The target is a response regulatory domain-containing protein from Desulfovibrionaceae.

Target sequence: MDILIVTSRPEHWAPVLPVMEGRGASVRQAGSLEQGMELVRQQAPALAVLDLGLEPEELRKAVIDILMVNAMIHTAAVSPMTAAEFHDKMEGLGMLMSLPVDFSVQDVEKMMTALEGLAG

Starting minibinder sequence: GISAWQLRYLLERLPVALRVAAIKVTEAVMERHGIRSRSGISRAIRREIQRALAPERPRIRREYRRAVRRAARQ

This is the structural model for those sequences.
Amino acid sequence: MDILIVTSRPEHWAPVLPVMEGRGASVRQAGSLEQGMELVRQQAPALAVLDLGLEPEELRKAVIDILMVNAMIHTAAVSPMTAAEFHDKMEGLGMLMSLPVDFSVQDVEKMMTALEGLAG
Amino acid sequence: GISAWQLRYLLERLPVALRVAAIKVTEAVMERHGIRSRSGISRAIRREIQRALAPERPRIRREYRRAVRRAARQ
Repeated sequence: MDILIVTSRPEHWAPVLPVMEGRGASVRQAGSLEQGMELVRQQAPALAVLDLGLEPEELRKAVIDILMVNAMIHTAAVSPMTAAEFHDKMEGLGMLMSLPVDFSVQDVEKMMTALEGLAG
Repeated sequence: GISAWQLRYLLERLPVALRVAAIKVTEAVMERHGIRSRSGISRAIRREIQRALAPERPRIRREYRRAVRRAARQ
């Protein structure tokens, strides 16, 4: 299961990578949106996670750009917004979930469980 | 069984996938005819778009129905 993490803070993901890989994930990382889009175009991931501190409008555009490459890609984002606020601001994009800025291993495990339940 | 959350998610994803498909087909047809804006789309070209999109809609709907069925199995 191919997961792309687009993050400006790879050190925050380092502790969870073994957990994701132990559950069968092949994890690719990108340090910028441009690099992330290059990787999406090379091989569409099952899930793209955006952790770039984007303002809501910028995040919406990034998600739309991913979906225009392949609409079957699931998307998630790290966000300081509450779940309700995130749902409201990201309405119409069909995003899987948000993760809190200080996400835990448990948050990542919930994301993996959700993705596993959807994958064929 | 499928959770309320999974069902809601899949139902929200289907219209997004259909919208993206319509945009992609429209842009491909426009590019083929050298049309730079939607105001240049004639009735004939609109029919071509609909013919190209016609097989995509049921294919996408079937894929989402399969996903709902998979999620509904324990």

All structures and binding effects described here are inferred by computation, and none has been measured.

## Design 1: R13Y

The swap R13Y, in the binder's first helix, gives a far poorer predicted binder than the starting sequence. Binder Arg13 hydrogen-bonds to target His74 and the backbone of target Ala71, and rests against Gly94. With tyrosine, the binder cannot be placed reliably, perhaps because a rigid ring cannot reproduce the reach and hydrogen bonding of arginine. The starting sequence remains the template, meaning the best design so far, on which the next is built.

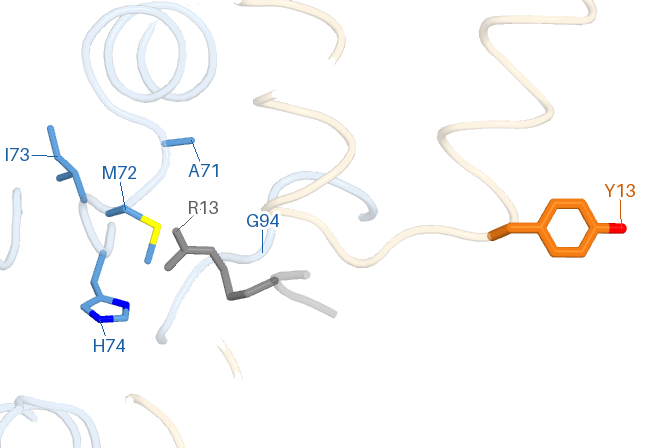
R13Y laid onto the template's pose, with the old side chain in gray, the new one in orange, and target residues Ala71 to His74 and Gly94 in blue. Dashes in these pictures mark polar contacts in a single prediction; only those that persist from model to model count as bonds in the text.

## Design 2: V16R

With V16R, a turn further along the same helix, predicted affinity falls steeply. Binder Val16 makes a hydrophobic contact with target Leu93, whereas the arginine design yields no dependable model of the complex. A long, charged side chain probably fits poorly against this nonpolar surface, and the template keeps valine.

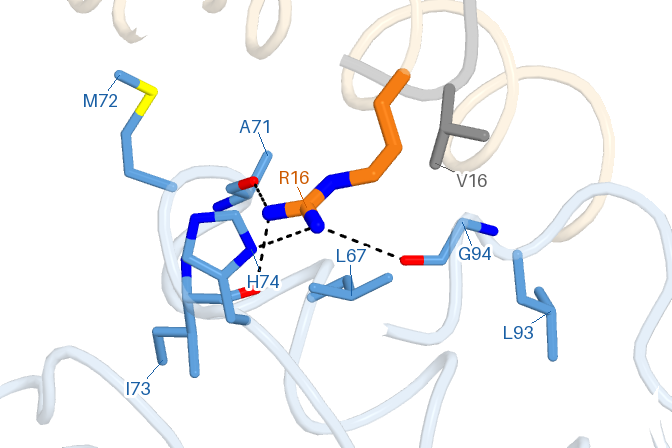
V16R among target residues Leu67, Ala71 to His74, Leu93 and Gly94.

## Design 3: A67R

A67R, in the binder's second helix, comes out ahead in the prediction. Binder Ala67 has no lasting contact with the target, but arginine reaches target Met72, which binder Glu63 and Tyr64 already touch. Its long aliphatic stem plausibly helps to cover the methionine. This design becomes the template.

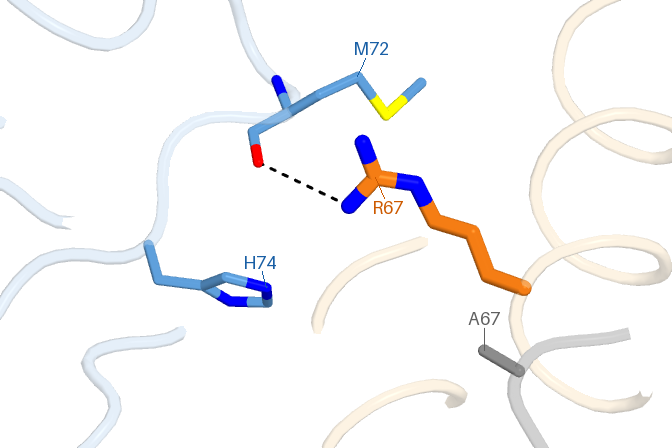
A67R beside target Met72 and His74.

## Design 4: R13F and A71T

When R13F is combined with A71T in the second helix, the predicted effect is strongly negative. In the template, binder Arg13 hydrogen-bonds to the backbone of target Ile73 as well as its earlier partners, while binder Ala71 only grazes target Gly117. The new design has no trustworthy pose and is dropped. The phenylalanine side chain cannot donate those bonds, which makes it the likelier cause given design 1, although the threonine may contribute.

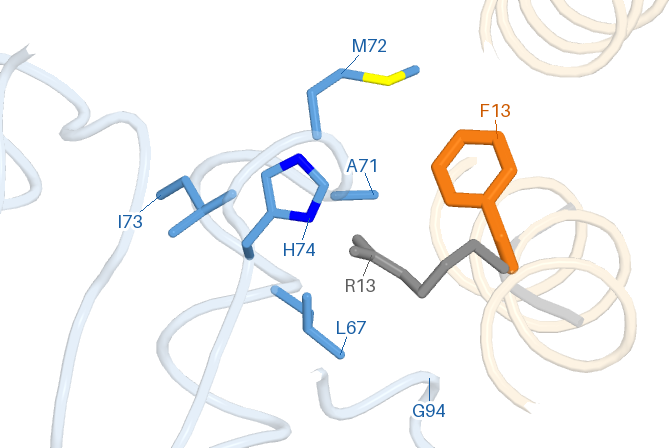
R13F with target Leu67, Ala71 to His74 and Gly94.

## Design 5: R66E

Reversing a charge in the second helix with R66E leaves predicted affinity about the same. Neither arginine nor glutamate engages the target consistently, which may be why the position tolerates both. Elsewhere, binder Lys24 gains a hydrogen bond to the backbone of target Val69, without evident benefit. The template is unchanged.

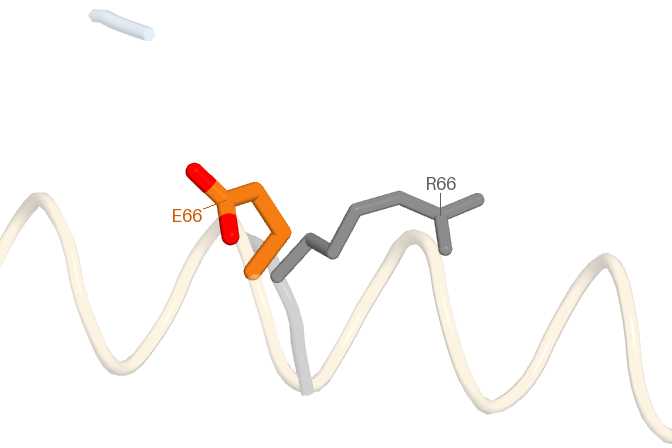
R66E, with no target residue near enough to be drawn.

## Design 6: A71V

The design carrying A71V comes out roughly level with the template in the prediction. Binder Ala71 brushes target Gly117, and valine extends this faint contact to Leu118. Binder Gln6 moves its hydrogen bond from the backbone of target Gly117 to that of Ala114, while binder Arg13 trades target His74 for the Gly94 backbone. These exchanges may offset one another, and the swap is not kept.

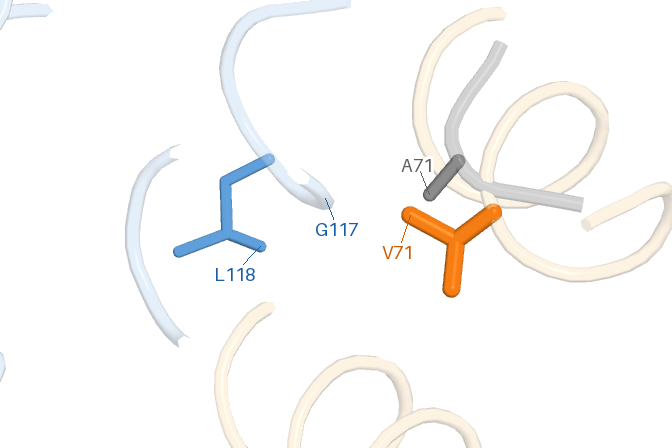
A71V near target Gly117 and Leu118.

## Design 7: Q6D and A71S

Together, Q6D in the first helix and A71S in the second come out far behind in the prediction. Binder Gln6 hydrogen-bonds to the backbone of target Gly117, a residue that binder Ala71 hardly reaches. After the swaps, no convincing arrangement of the complex emerges. Aspartate is shorter than glutamine and lacks its amide donor, so it may be unable to keep that bond, but the effects of the two swaps cannot be separated. Both are discarded.

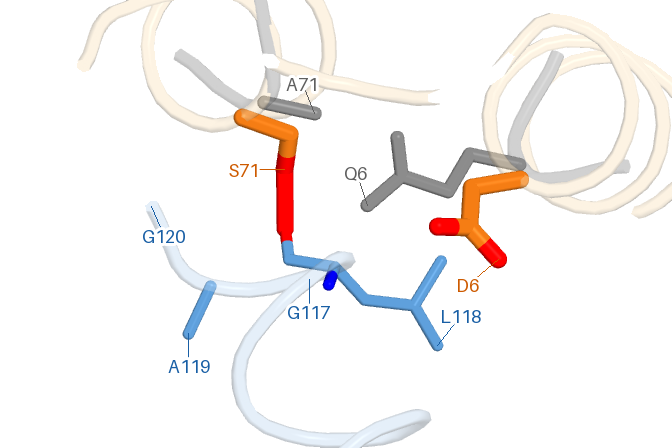
Q6D and A71S alongside target residues Gly117 to Gly120.

## Design 8: L14M

Predicted affinity rises with L14M in the first helix. Neither leucine nor methionine holds a contact with the target, so the contacts do not explain the gain. An indirect influence on the neighbouring binder Arg13 is conceivable. Met14 joins Arg67 in the template.

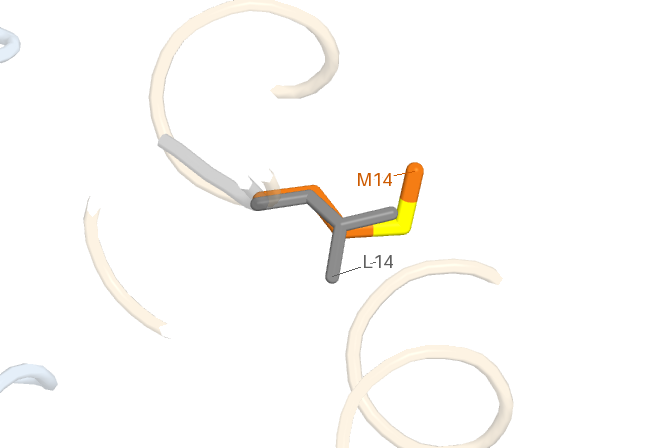
L14M, with no target residue within drawing distance.

## Design 9: R13A and R67E

Pairing R13A with R67E produces a much poorer predicted binder, for which no reliable pose is found. Alanine lacks the group through which binder Arg13 bonds to target His74 and the preceding loop. Glutamate puts a shorter, oppositely charged side chain where binder Arg67 lies against target Met72. Either change could be responsible, and the template retains both arginines.

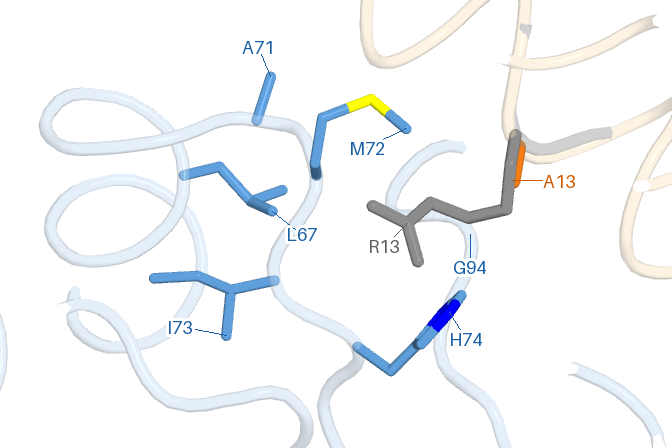
R13A facing target Leu67, Ala71 to His74 and Gly94.

## Design 10: A71V with Met14

A71V returns on the template that now contains Met14, and its predicted effect is negative. Like alanine, valine only skims target Gly117. Elsewhere, binder Trp5 loses contact with target Leu118, and binder Gln6 settles against that leucine while giving up its bond to the Gly117 backbone. The cost may therefore be indirect, and the contrast with design 6 suggests that a swap's effect can depend on its background. Binder Ala71 stays.

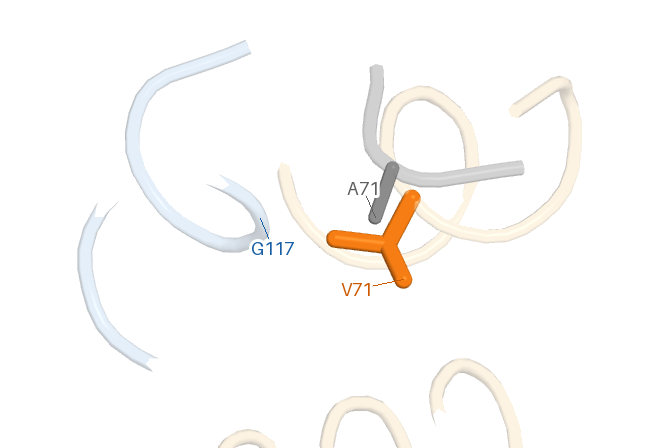
A71V next to target Gly117.

## Design 11: E12N

E12N, in the first helix, makes a better predicted binder. Neither side chain has a persistent partner on the target, so direct contacts offer no explanation. Removing a negative charge beside binder Arg13 might improve the local electrostatics, though this is conjecture. Asn12 is carried forward with Met14 and Arg67.

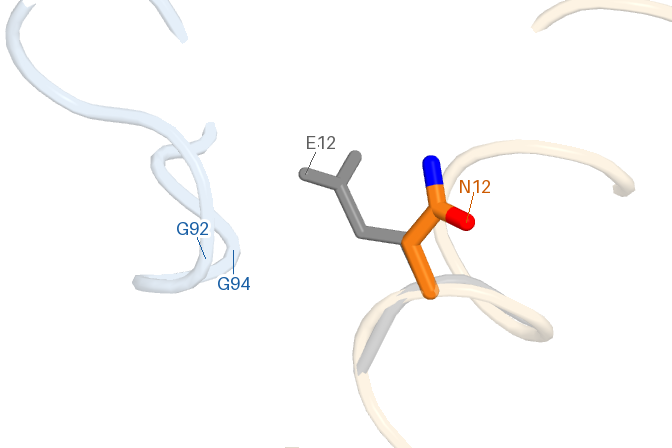
E12N with target Gly92 and Gly94.

## Design 12: R66E with Asn12 and Met14

Repeating R66E on the updated template makes no appreciable difference to predicted affinity. Binder position 66 again has no stable target contact with either residue. Binder Ile2 now meets target Gly117, Gln6 shifts its hydrogen bonding from that glycine to the backbone of target Thr113 and Ala114, and binder Lys24 loses its bond to the target Val69 backbone. The rearrangements appear to balance out, and the template keeps Arg66.

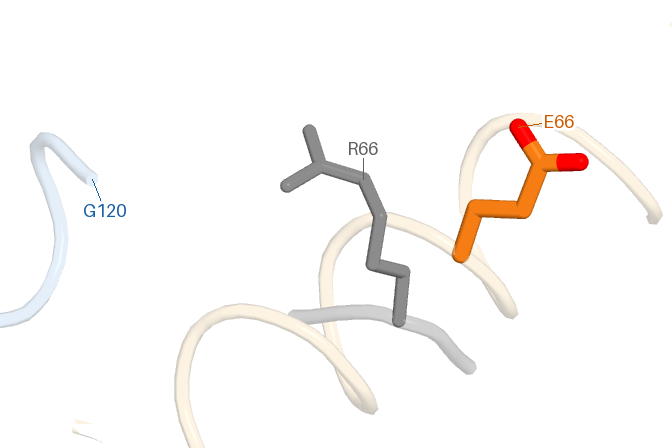
R66E with target Gly120.

## Design 13: Y9M

With Y9M in the first helix, the design comes out behind in the prediction. Binder Tyr9 hydrogen-bonds to target His74 and nestles against His74, Leu96 and Leu118. Methionine instead touches target Met72, and the binder shifts. Its Arg13, Arg19 and Val20 gain packing against target His74, Gly92 and Ile64, respectively, but its Trp5 leaves target Leu96 and Ala114, and its Gln6 loses the bond to Gly117. The tyrosine seems to help position the helix, and it is retained.

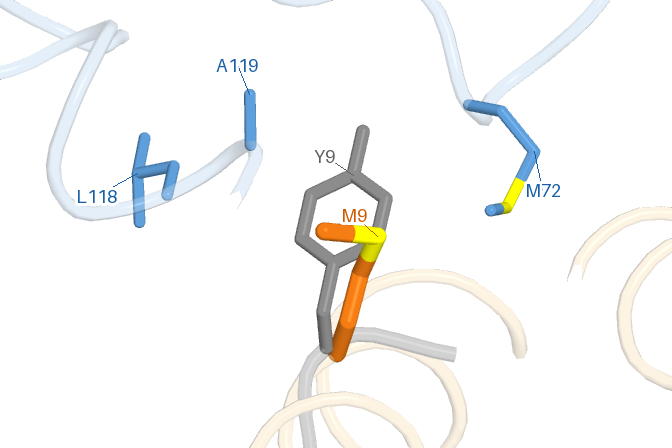
Y9M with the old binder laid onto the new pose, near target Met72, Leu118 and Ala119.

## Design 14: Y9F

Y9F removes only the tyrosine's hydroxyl group, and predicted affinity falls sharply. The ring still lies against target His74, Leu96 and Leu118, and also meets Gly94 and Met95, but the hydrogen bond to His74 is gone. Binder Arg13 also loses its bond to that histidine, as does binder Gln6 to the target Gly117 backbone. Broader packing apparently cannot replace this polar network, so the swap is rejected.

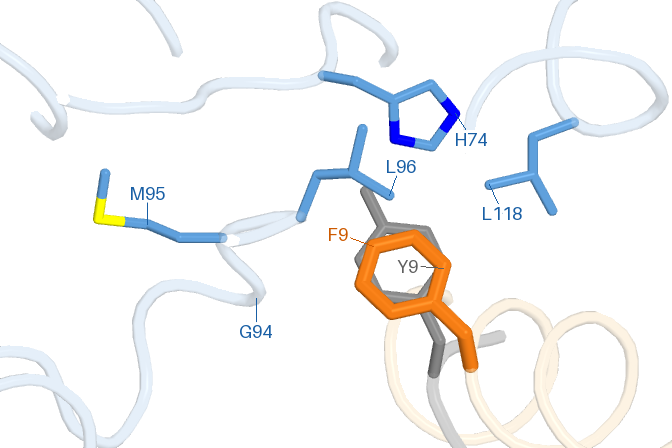
Y9F among target His74, Gly94, Met95, Leu96 and Leu118.

## Design 15: P15R and I23T

The predicted effect of P15R and I23T, both in the first helix, is positive. Binder position 15 makes no sustained target contact before or after, and Thr23 sits against target Met68 as isoleucine does. Binder Arg13 gains a hydrogen bond to the backbone of target Met72. Replacing proline may let the helix present Arg13 more favorably, but neither swap is tested alone, so the credit belongs to the pair. Both enter the template.

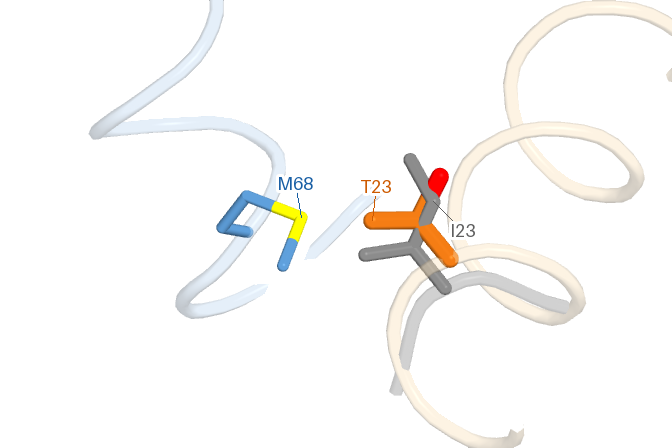
I23T beside target Met68.

## Design 16: Y9L

The swap Y9L yields a poorer predicted binder and is not adopted. Leucine touches target Gly94 and Leu118 but lacks the tyrosine's contacts with His74 and Leu96. New packing of binder Arg13 against target His74, and of binder Val16 against target Leu67, does not appear to compensate. Every replacement tried for Tyr9 loses its hydrogen bond to His74, a plausible shared cause, although this does not explain why phenylalanine fares worst.

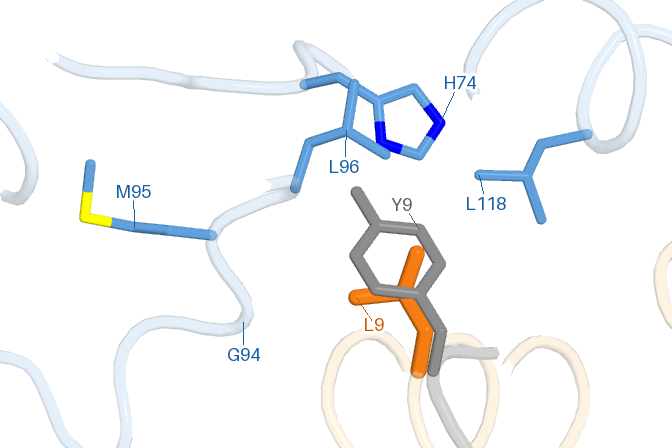
Y9L with target His74, Gly94, Met95, Leu96 and Leu118.

## The resulting binder and the target's preferences

Design 15 is the best overall. It carries E12N, L14M, P15R, I23T and A67R, comes out far ahead of the starting sequence in the prediction, and has a confidently modelled interface.

Final sequence: GISAWQLRYLLNRMRVALRVAATKVTEAVMERHGIRSRSGISRAIRREIQRALAPERPRIRREYRRRVRRAARQ

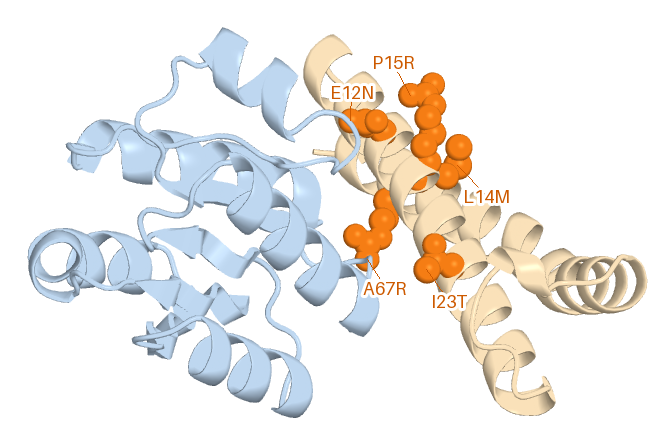
The whole final complex, with the target in pale blue, the binder in pale orange, and side chains that differ from the start as orange spheres.

The predictions favor a binder whose first helix offers hydrogen bonds to target His74 and the loop before it. Binder Tyr9 supplies a hydroxyl for the histidine and a ring for target Leu96 and Leu118. Binder Arg13 supplies a long, flexible donor that reaches both His74 and the backbone of target Ala71, Met72 and Ile73. Every design that replaces either residue falls behind.

Around this centre, the modelled interface is largely nonpolar. Binder Trp5 meets target Leu96 and Ala114, binder Leu10 meets Leu118, binder Val16 meets Leu93, and binder Val20 meets target Leu67, Met68 and Ala71. Binder Thr23 and Lys24 also cover Met68, while the donors on binder Gln6, Arg19 and Lys24 engage the target backbone at Gly117, Gly92 and Met68, respectively. Many of these positions are never varied, so their preferences are inferred from the structure alone.

On the second helix, the predictions favor arginine over alanine at binder position 67, where it joins Glu63 and Tyr64 around target Met72. They also favor Asn12, Met14 and the pairing of Arg15 with Thr23, for reasons that remain uncertain, and show no benefit from glutamate at binder position 66 or valine at 71. Above all, they argue against giving up Tyr9 or Arg13, against a large charged residue in place of Val16 and, less certainly, against a short acidic residue in place of Gln6.